The binder covered a largely helical face of the SIRV coat protein, where a stretch of nonpolar and aromatic side chains bordered a cluster of positive charges. The binder itself was a 77-residue minibinder that presented its second and third helices to this surface. All structures and binding changes described here were computed from predicted complexes, and none was measured.

Target sequence: MQTNVPKFTAVAEQVSAVLSQYGITGPNRAIYQGFGLKVARALNRLGGGPALVNMINGLKAYYISAFNANPTVLDAVTDIITGSPTGYVSGGSGHHHHHH

Starting binder sequence: MKLVEVMKKTLRKLKKEKVSNEGIQWAKVEFLKDAISNLENPDYEVTKSDKVIYKKFANTLGDDELKEMIYEEIKKL

Predicted structure:
Amino acid sequence: MQTNVPKFTAVAEQVSAVLSQYGITGPNRAIYQGFGLKVARALNRLGGGPALVNMINGLKAYYISAFNANPTVLDAVTDIITGSPTGYVSGGSGHHHHHH
Amino acid sequence: MKLVEVMKKTLRKLKKEKVSNEGIQWAKVEFLKDAISNLENPDYEVTKSDKVIYKKFANTLGDDELKEMIYEEIKKL
Repeated sequence: MQTNVPKFTAVAEQVSAVLSQYGITGPNRAIYQGFGLKVARALNRLGGGPALVNMINGLKAYYISAFNANPTVLDAVTDIITGSPTGYVSGGSGHHHHHH
Repeated sequence: MKLVEVMKKTLRKLKKEKVSNEGIQWAKVEFLKDAISNLENPDYEVTKSDKVIYKKFANTLGDDELKEMIYEEIKKL
């Protein structure tokens, strides 16, 4: 449960690790760091569920269209921050989830 | 008008706009908040990559006047 809320101090390190894995250098690093920070903020604000999914999808769409971001890298950044392979919060079940 | 003030004007306008996609709108708002925070920081130096990123952001604005104002202020940096 608490694993769905990333520590903000770790976000830049998590994103940097992904960027190094994909060989991202120069000004493109700033694009993905900005994206990662916004994913972390969305997770913290929304917690999970369809609202978070919709927000992250909008963030990805914006970064692709505005900054020519690589969708594979956006997905990887999302996954490491949220702890989910798809970049969505996995702590939610199919319905409202109020455990914890 | 300085770049930071153009960014603040843009933020005020975006907050009043009706949105078709809340995620995209939120992304623009959060970009602006971060840009303003950096531009207001006296220790922050605008880099070449910042200028490219700010121009790409401006290209997503529906308001051509604000887009042009951002471009003009970047030239002065």

In the starting model, binder Ile24, Ala27 and Lys28 of helix 2 gathered around target Tyr62. Binder Trp26 lay against target Lys38, Arg41, Ala42, Met55 and Leu59, while binder Glu30 and Asp34 formed salt bridges to the basic cluster. From helix 3, binder Ser49 met target Pro27, binder Ile53 met target Ile31, and binder Thr60 hydrogen-bonded to target Tyr62. Binder Phe31 and Lys56 both rested on target Phe67. Each variant was built from, and compared with, the best design so far, termed the incumbent. All mutations were in the binder.

Variant 1 carried methionine in place of Lys28, tyrosine in place of Asp34 and threonine in place of Ile53, and the modelled interface deteriorated sharply. No reliable binding arrangement emerged. The original residues had contacted, respectively, target Tyr62, the Lys38 and Arg41 pair, and Ile31. Removing the negative charge that paired with Lys38 and Arg41 was a plausible cause, but the three mutations could not be separated.

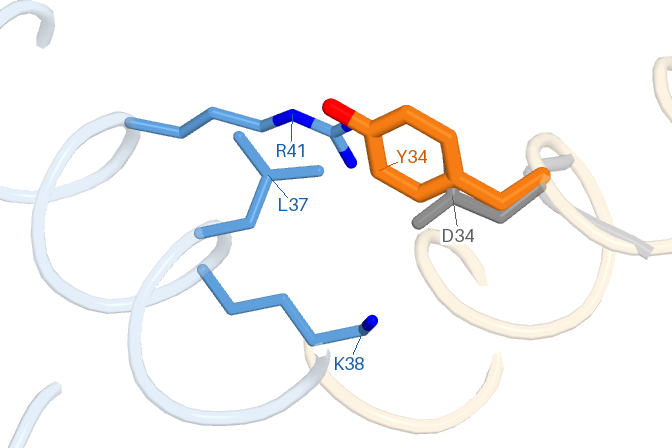
Tyrosine in place of binder Asp34, overlaid on the earlier design's pose near target Leu37, Lys38 and Arg41, with the old side chain gray, the new one orange and target residues blue. Each close-up shows one of several predicted models, with close polar atoms joined by dashes; the text counts only contacts that most of the models share.

With tyrosine in place of Phe57 in variant 2, predicted binding was reduced. The phenylalanine, on helix 3, had only grazed target Tyr62 and Phe67, whereas the tyrosine settled against Tyr62. Closer contact therefore brought no benefit, perhaps because the added hydroxyl was poorly accommodated among the aromatic rings.

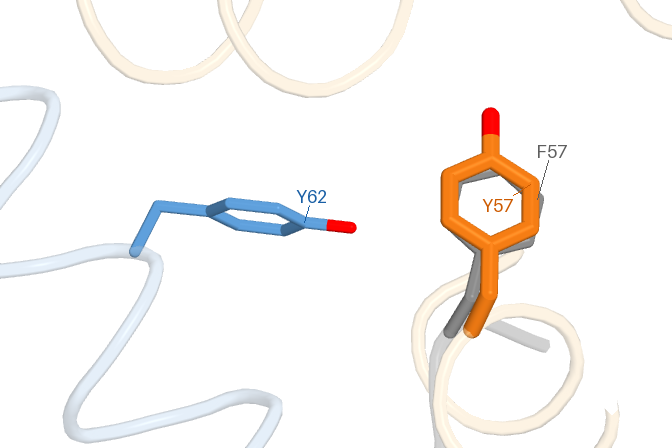
Tyrosine in place of binder Phe57, beside target Tyr62.

Variant 3 combined methionine in place of Glu22, isoleucine in place of Ala27 and serine in place of Thr60. It was strongly disfavored by the calculation, which could not place the binder with confidence. Glu22 had only brushed target Met55, and Thr60 had supplied the hydrogen bond to target Tyr62. Ala27 had sat against target Leu59 and Tyr62, where a larger, branched side chain may have lacked room, although this was not tested alone.

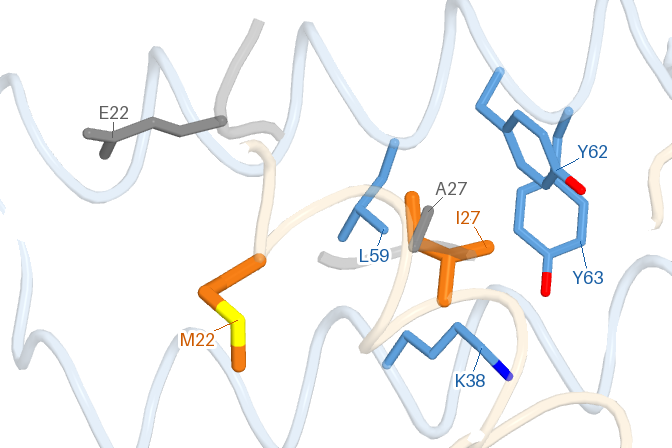
Isoleucine in place of binder Ala27 and methionine in place of Glu22, with target Lys38, Leu59, Tyr62 and Tyr63.

Aspartate in place of Ser49, methionine in place of Asp50 and serine in place of Lys75 made up variant 4, and the modelled interface improved. Asp49 kept the contact with target Pro27, and Met50 lightly touched target Ala30, where Asp50 had made no lasting contact. Position 75, on helix 4, stayed out of contact with the target. These small differences did not clearly explain the gain or assign it to one mutation. All three were carried forward in the new incumbent.

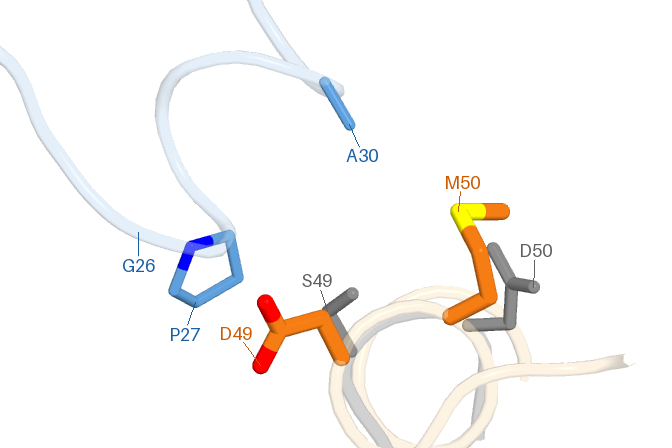
Aspartate in place of binder Ser49 and methionine in place of Asp50, near target Gly26, Pro27 and Ala30.

Variant 5 had valine in place of Ile24, tyrosine in place of Ala27 and alanine in place of Ile53, a set expected to hurt binding severely. Its position on the target was uncertain. The mutations trimmed the side chain facing target Gly58 and Tyr62, shortened the one facing Ile31, and put a ring where a methyl group had met Leu59 and Tyr62. As in variant 3, crowding at binder position 27 was a possible but unproven cause.

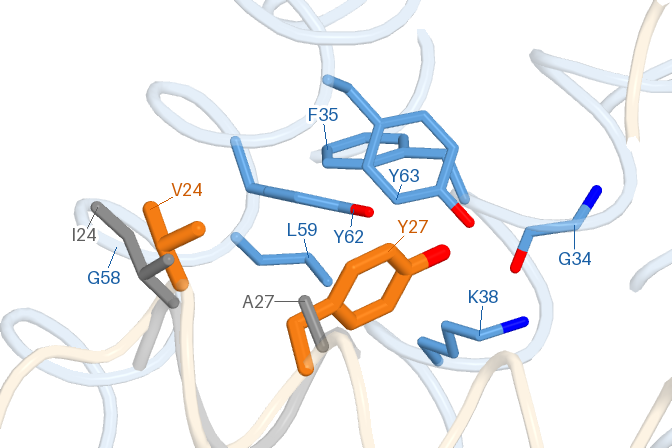
Tyrosine in place of binder Ala27 and valine in place of Ile24, overlaid on the earlier design's pose, with target residues including Leu59, Tyr62 and Tyr63.

Glutamate in place of Phe31, the sole mutation in variant 6, reduced predicted binding. The helix 2 residue traded its packing on target Phe67 for a salt bridge to target Lys38. Elsewhere, binder Ile24 gained contact with target Ala61 and binder Ile53 with target Ala30, but binder Thr60 lost both its hydrogen bond and its packing with target Tyr62. The new charge pair apparently did not compensate for the losses at the two aromatic residues.

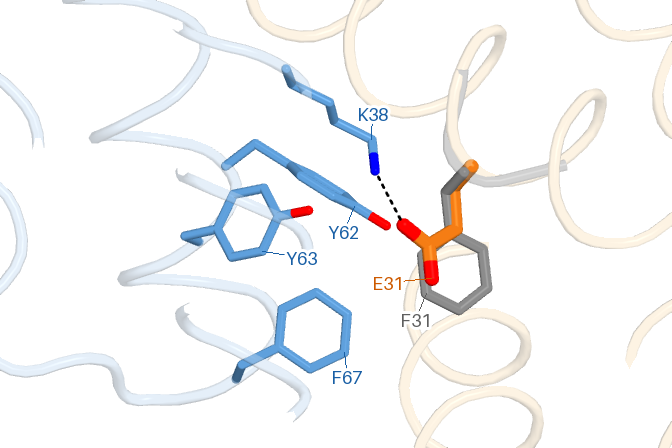
Glutamate in place of binder Phe31, with target Lys38, Tyr62, Tyr63 and Phe67.

In variant 7, phenylalanine in place of Lys56 was heavily disfavored by the calculation. Both side chains lay against target Phe67, so the contacts did not account for the result. One inference was that this helix 3 site accommodated a slender, flexible chain more readily than a rigid ring.

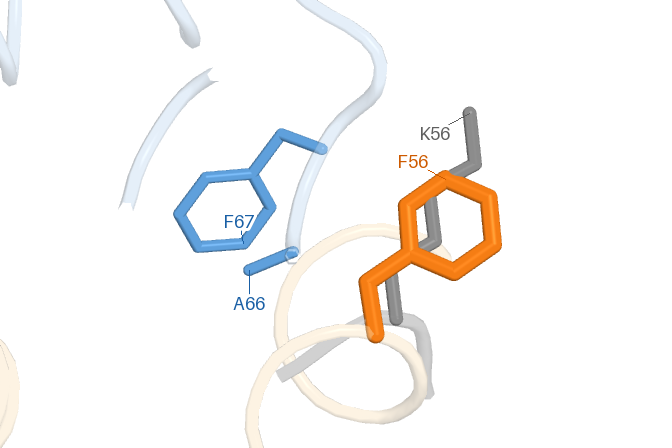
Phenylalanine in place of binder Lys56, beside target Ala66 and Phe67.

Variant 8 introduced glutamine in place of Ile24, lysine in place of Trp26 and methionine in place of Phe57. Predicted binding fell steeply, and no dependable pose remained. Ile24 had covered target Gly58 and Tyr62, Trp26 had spanned target Lys38, Arg41, Ala42 and Met55, and Phe57 had made only marginal contact. Lys26 both removed a broad ring and brought positive charge toward the basic cluster, making it a reasonable suspect, though the other mutations may have contributed.

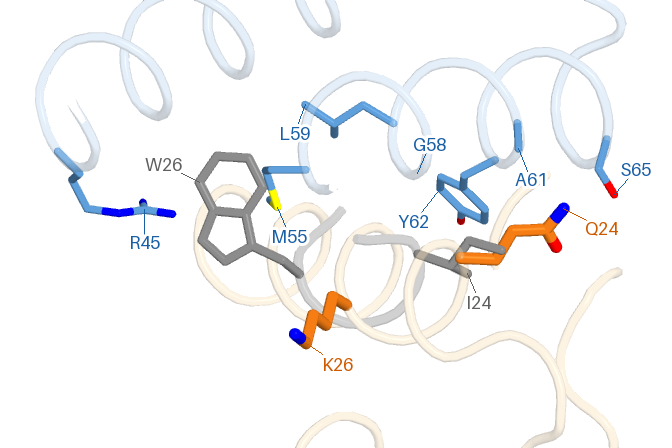
Glutamine in place of binder Ile24 and lysine in place of Trp26, with target residues including Arg45, Met55, Leu59 and Tyr62.

Glycine in place of Glu30, tyrosine in place of Lys33 and asparagine in place of Asp34 were combined in variant 9, whose modelled interface deteriorated greatly. The complex was no longer predicted with confidence. Lys33 had lacked a consistent partner, but Glu30 had paired with target Arg41, and Asp34 with both Lys38 and Arg41. Neither replacement could form a salt bridge, and glycine may also have destabilized helix 2.

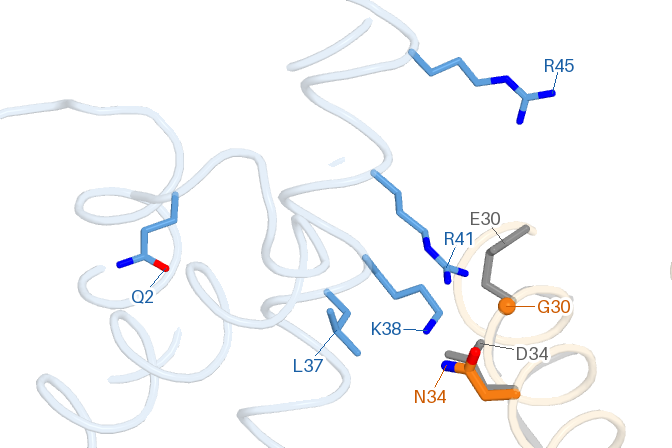
Asparagine in place of binder Asp34 and glycine in place of Glu30, with target residues including Lys38, Arg41 and Arg45.

Variant 10, with tyrosine in place of Glu30, glutamine in place of Lys33 and methionine in place of Lys56, was expected to hurt binding substantially. It too lacked a trustworthy pose. Asp34 was retained, but the Glu30 charge facing target Arg41 was gone, and the side chain on target Phe67 had changed. The result was consistent with a need for acid at position 30, without isolating it.

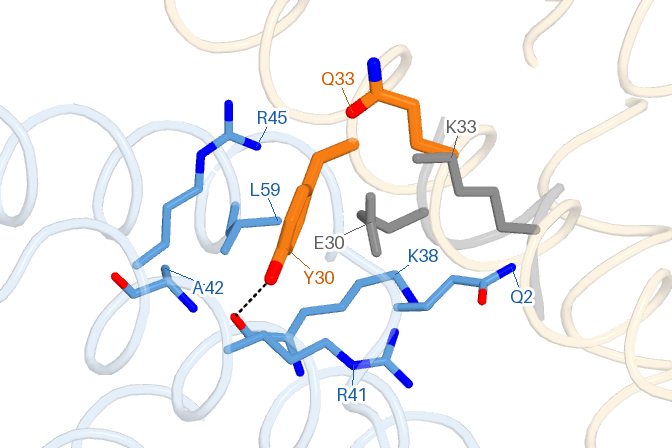
Tyrosine in place of binder Glu30 and glutamine in place of Lys33, with target residues including Lys38, Arg41 and Arg45.

Variant 11 contained only serine in place of Thr60, and predicted binding was improved. Serine preserved the hydrogen bond to target Tyr62 and the packing against Tyr62 and Ala66. The contacts thus offered no explanation, although dropping the branching methyl group may have eased the fit or suited helix 3 better. The result suggested that the other two mutations had been the difficulty in variant 3. Ser60 joined the incumbent.

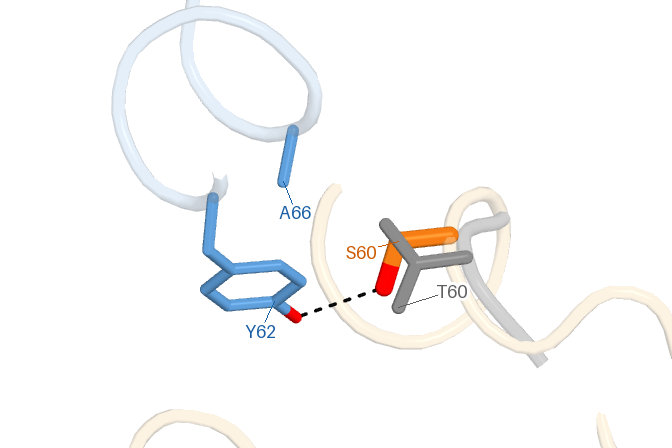
Serine in place of binder Thr60, beside target Tyr62 and Ala66.

For variant 12, which bore lysine in place of Glu22, alanine in place of Asp49 and valine in place of Ile53, the modelled interface deteriorated markedly. Lys22 lost the contact that Glu22 by then made with target Met55, while Ala49 still reached target Pro27. Val53 touched target Phe67, abandoning the Ala30 and Ile31 surface that isoleucine had covered. Either the lost packing or the more positive charge against a basic surface could have been responsible.

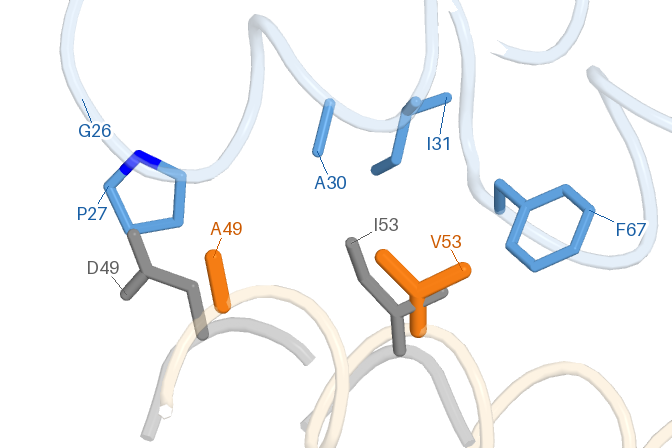
Valine in place of binder Ile53 and alanine in place of Asp49, with target Gly26, Pro27, Ala30, Ile31 and Phe67.

Valine in place of Ile24, examined alone in variant 13, left predicted binding essentially unchanged. Valine met target Gly58 and Tyr62 just as isoleucine had, so the extra carbon appeared dispensable. This pointed to positions 27 and 53 as the likelier problems in variant 5. The incumbent kept Ile24.

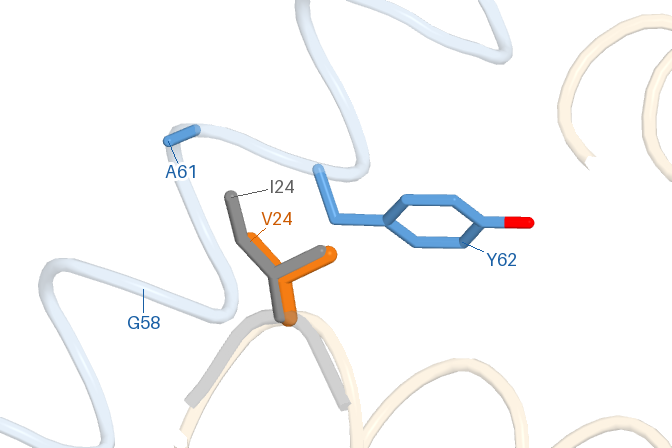
Valine in place of binder Ile24, near target Gly58, Ala61 and Tyr62.

Variant 14 put alanine in place of Glu22, threonine in place of Glu30 and leucine in place of Asp34. The calculation strongly disfavored it and gave no well-defined complex. Three negative charges were removed, including both that had paired with the target's basic cluster, along with the glutamate side chain that had lain on target Met55. Like variant 9, it suggested that neutral residues were poor substitutes opposite Lys38 and Arg41.

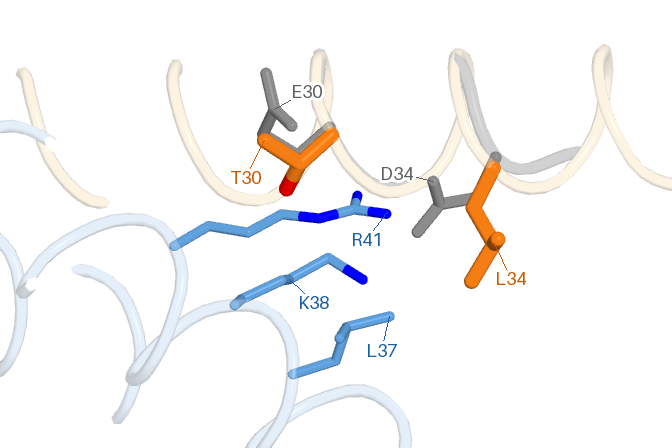
Leucine in place of binder Asp34 and threonine in place of Glu30, near target Leu37, Lys38 and Arg41.

Variant 15 brought together valine in place of Ile24, phenylalanine in place of Trp26 and methionine in place of Lys56, and was favored by the calculation. Phe26 retained the tryptophan's contacts with target Lys38, Arg41, Ala42 and Met55 and also reached Arg45 and Leu59, while binder Ala27 lost touch with Leu59. Val24 kept target Tyr62 but not Gly58. Met56 stayed on target Phe67, offering a chain as flexible as lysine's without the charge. Because Val24 alone had been neutral, the gain probably involved Phe26, Met56 or both. All three mutations passed into the incumbent.

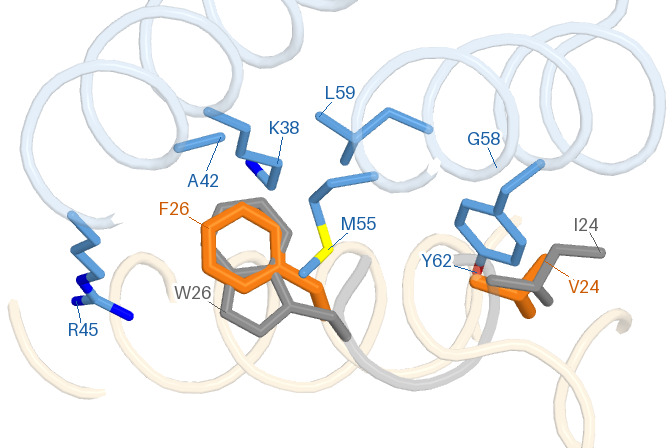
Phenylalanine in place of binder Trp26 and valine in place of Ile24, with target residues including Lys38, Arg45, Met55, Leu59 and Tyr62.

With phenylalanine in place of Val24, glutamine in place of Asp49 and threonine in place of Phe57, variant 16 showed greatly reduced predicted binding. Phe24 contacted target Ala61 as well as Tyr62, and Gln49 remained on target Pro27. However, Thr57 only skimmed target Tyr62 and Phe67, whereas Phe57 had come to rest on Phe67 in the incumbent, and binder Phe31 also lost that partner. Thinner coverage of Phe67 was a plausible cause, though no mutation was isolated.

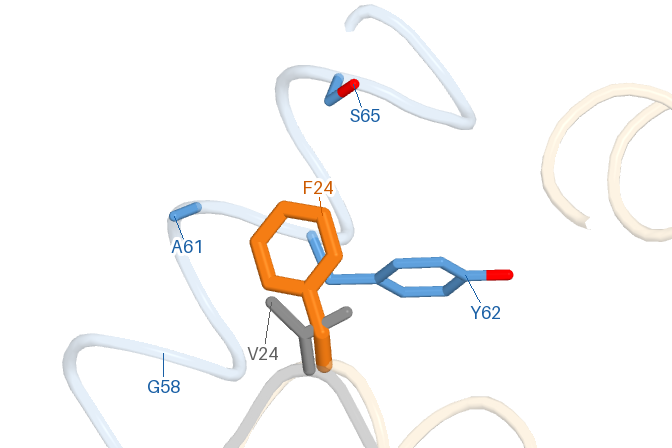
Phenylalanine in place of binder Val24, with target Gly58, Ala61, Tyr62 and Ser65.

The best design overall was variant 15. It differed from the start by Val24, Phe26, Asp49, Met50, Met56, Ser60 and Ser75, its interface was modelled with confidence, and its predicted binding was far better than that of the starting design.

Final binder sequence: MKLVEVMKKTLRKLKKEKVSNEGVQFAKVEFLKDAISNLENPDYEVTKDMKVIYKMFANSLGDDELKEMIYEEISKL

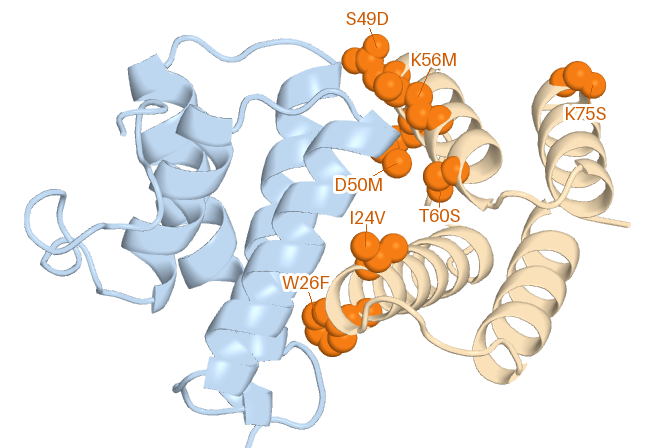
The whole final complex, with the target pale blue, the binder pale orange and the side chains that differ from the start as orange spheres.

The predictions favored a binder that enclosed the target's Tyr62 and Phe67 while matching its basic cluster. Around target Tyr62, they favored valine or isoleucine at binder position 24, alanine at 27 and a small hydrogen-bonding serine at 60, with Lys28 alongside. Around target Phe67, they favored phenylalanine at binder positions 31 and 57 and a flexible chain such as methionine at 56. Binder Phe26 lay between the basic cluster and target Met55 and Leu59, binder Ile53 covered target Pro27, Ala30 and Ile31, and binder Asp49 adjoined Pro27. Acids at binder positions 30 and 34 completed the interface, with Glu30 pairing with target Arg41 and Arg45 and Asp34 with Arg41. Binder Lys33 remained near the like-charged Arg45, but was never changed on its own.

The clearest substitutions to avoid, each disfavored singly, were glutamate at binder position 31, phenylalanine at 56 and tyrosine at 57. Neutralizing position 30 or 34, enlarging 27, shortening 53, or placing lysine at 26 or phenylalanine at 24 occurred only in combinations, all strongly disfavored, so those cautions were less certain. An added contact or salt bridge was not in itself enough to improve predicted binding.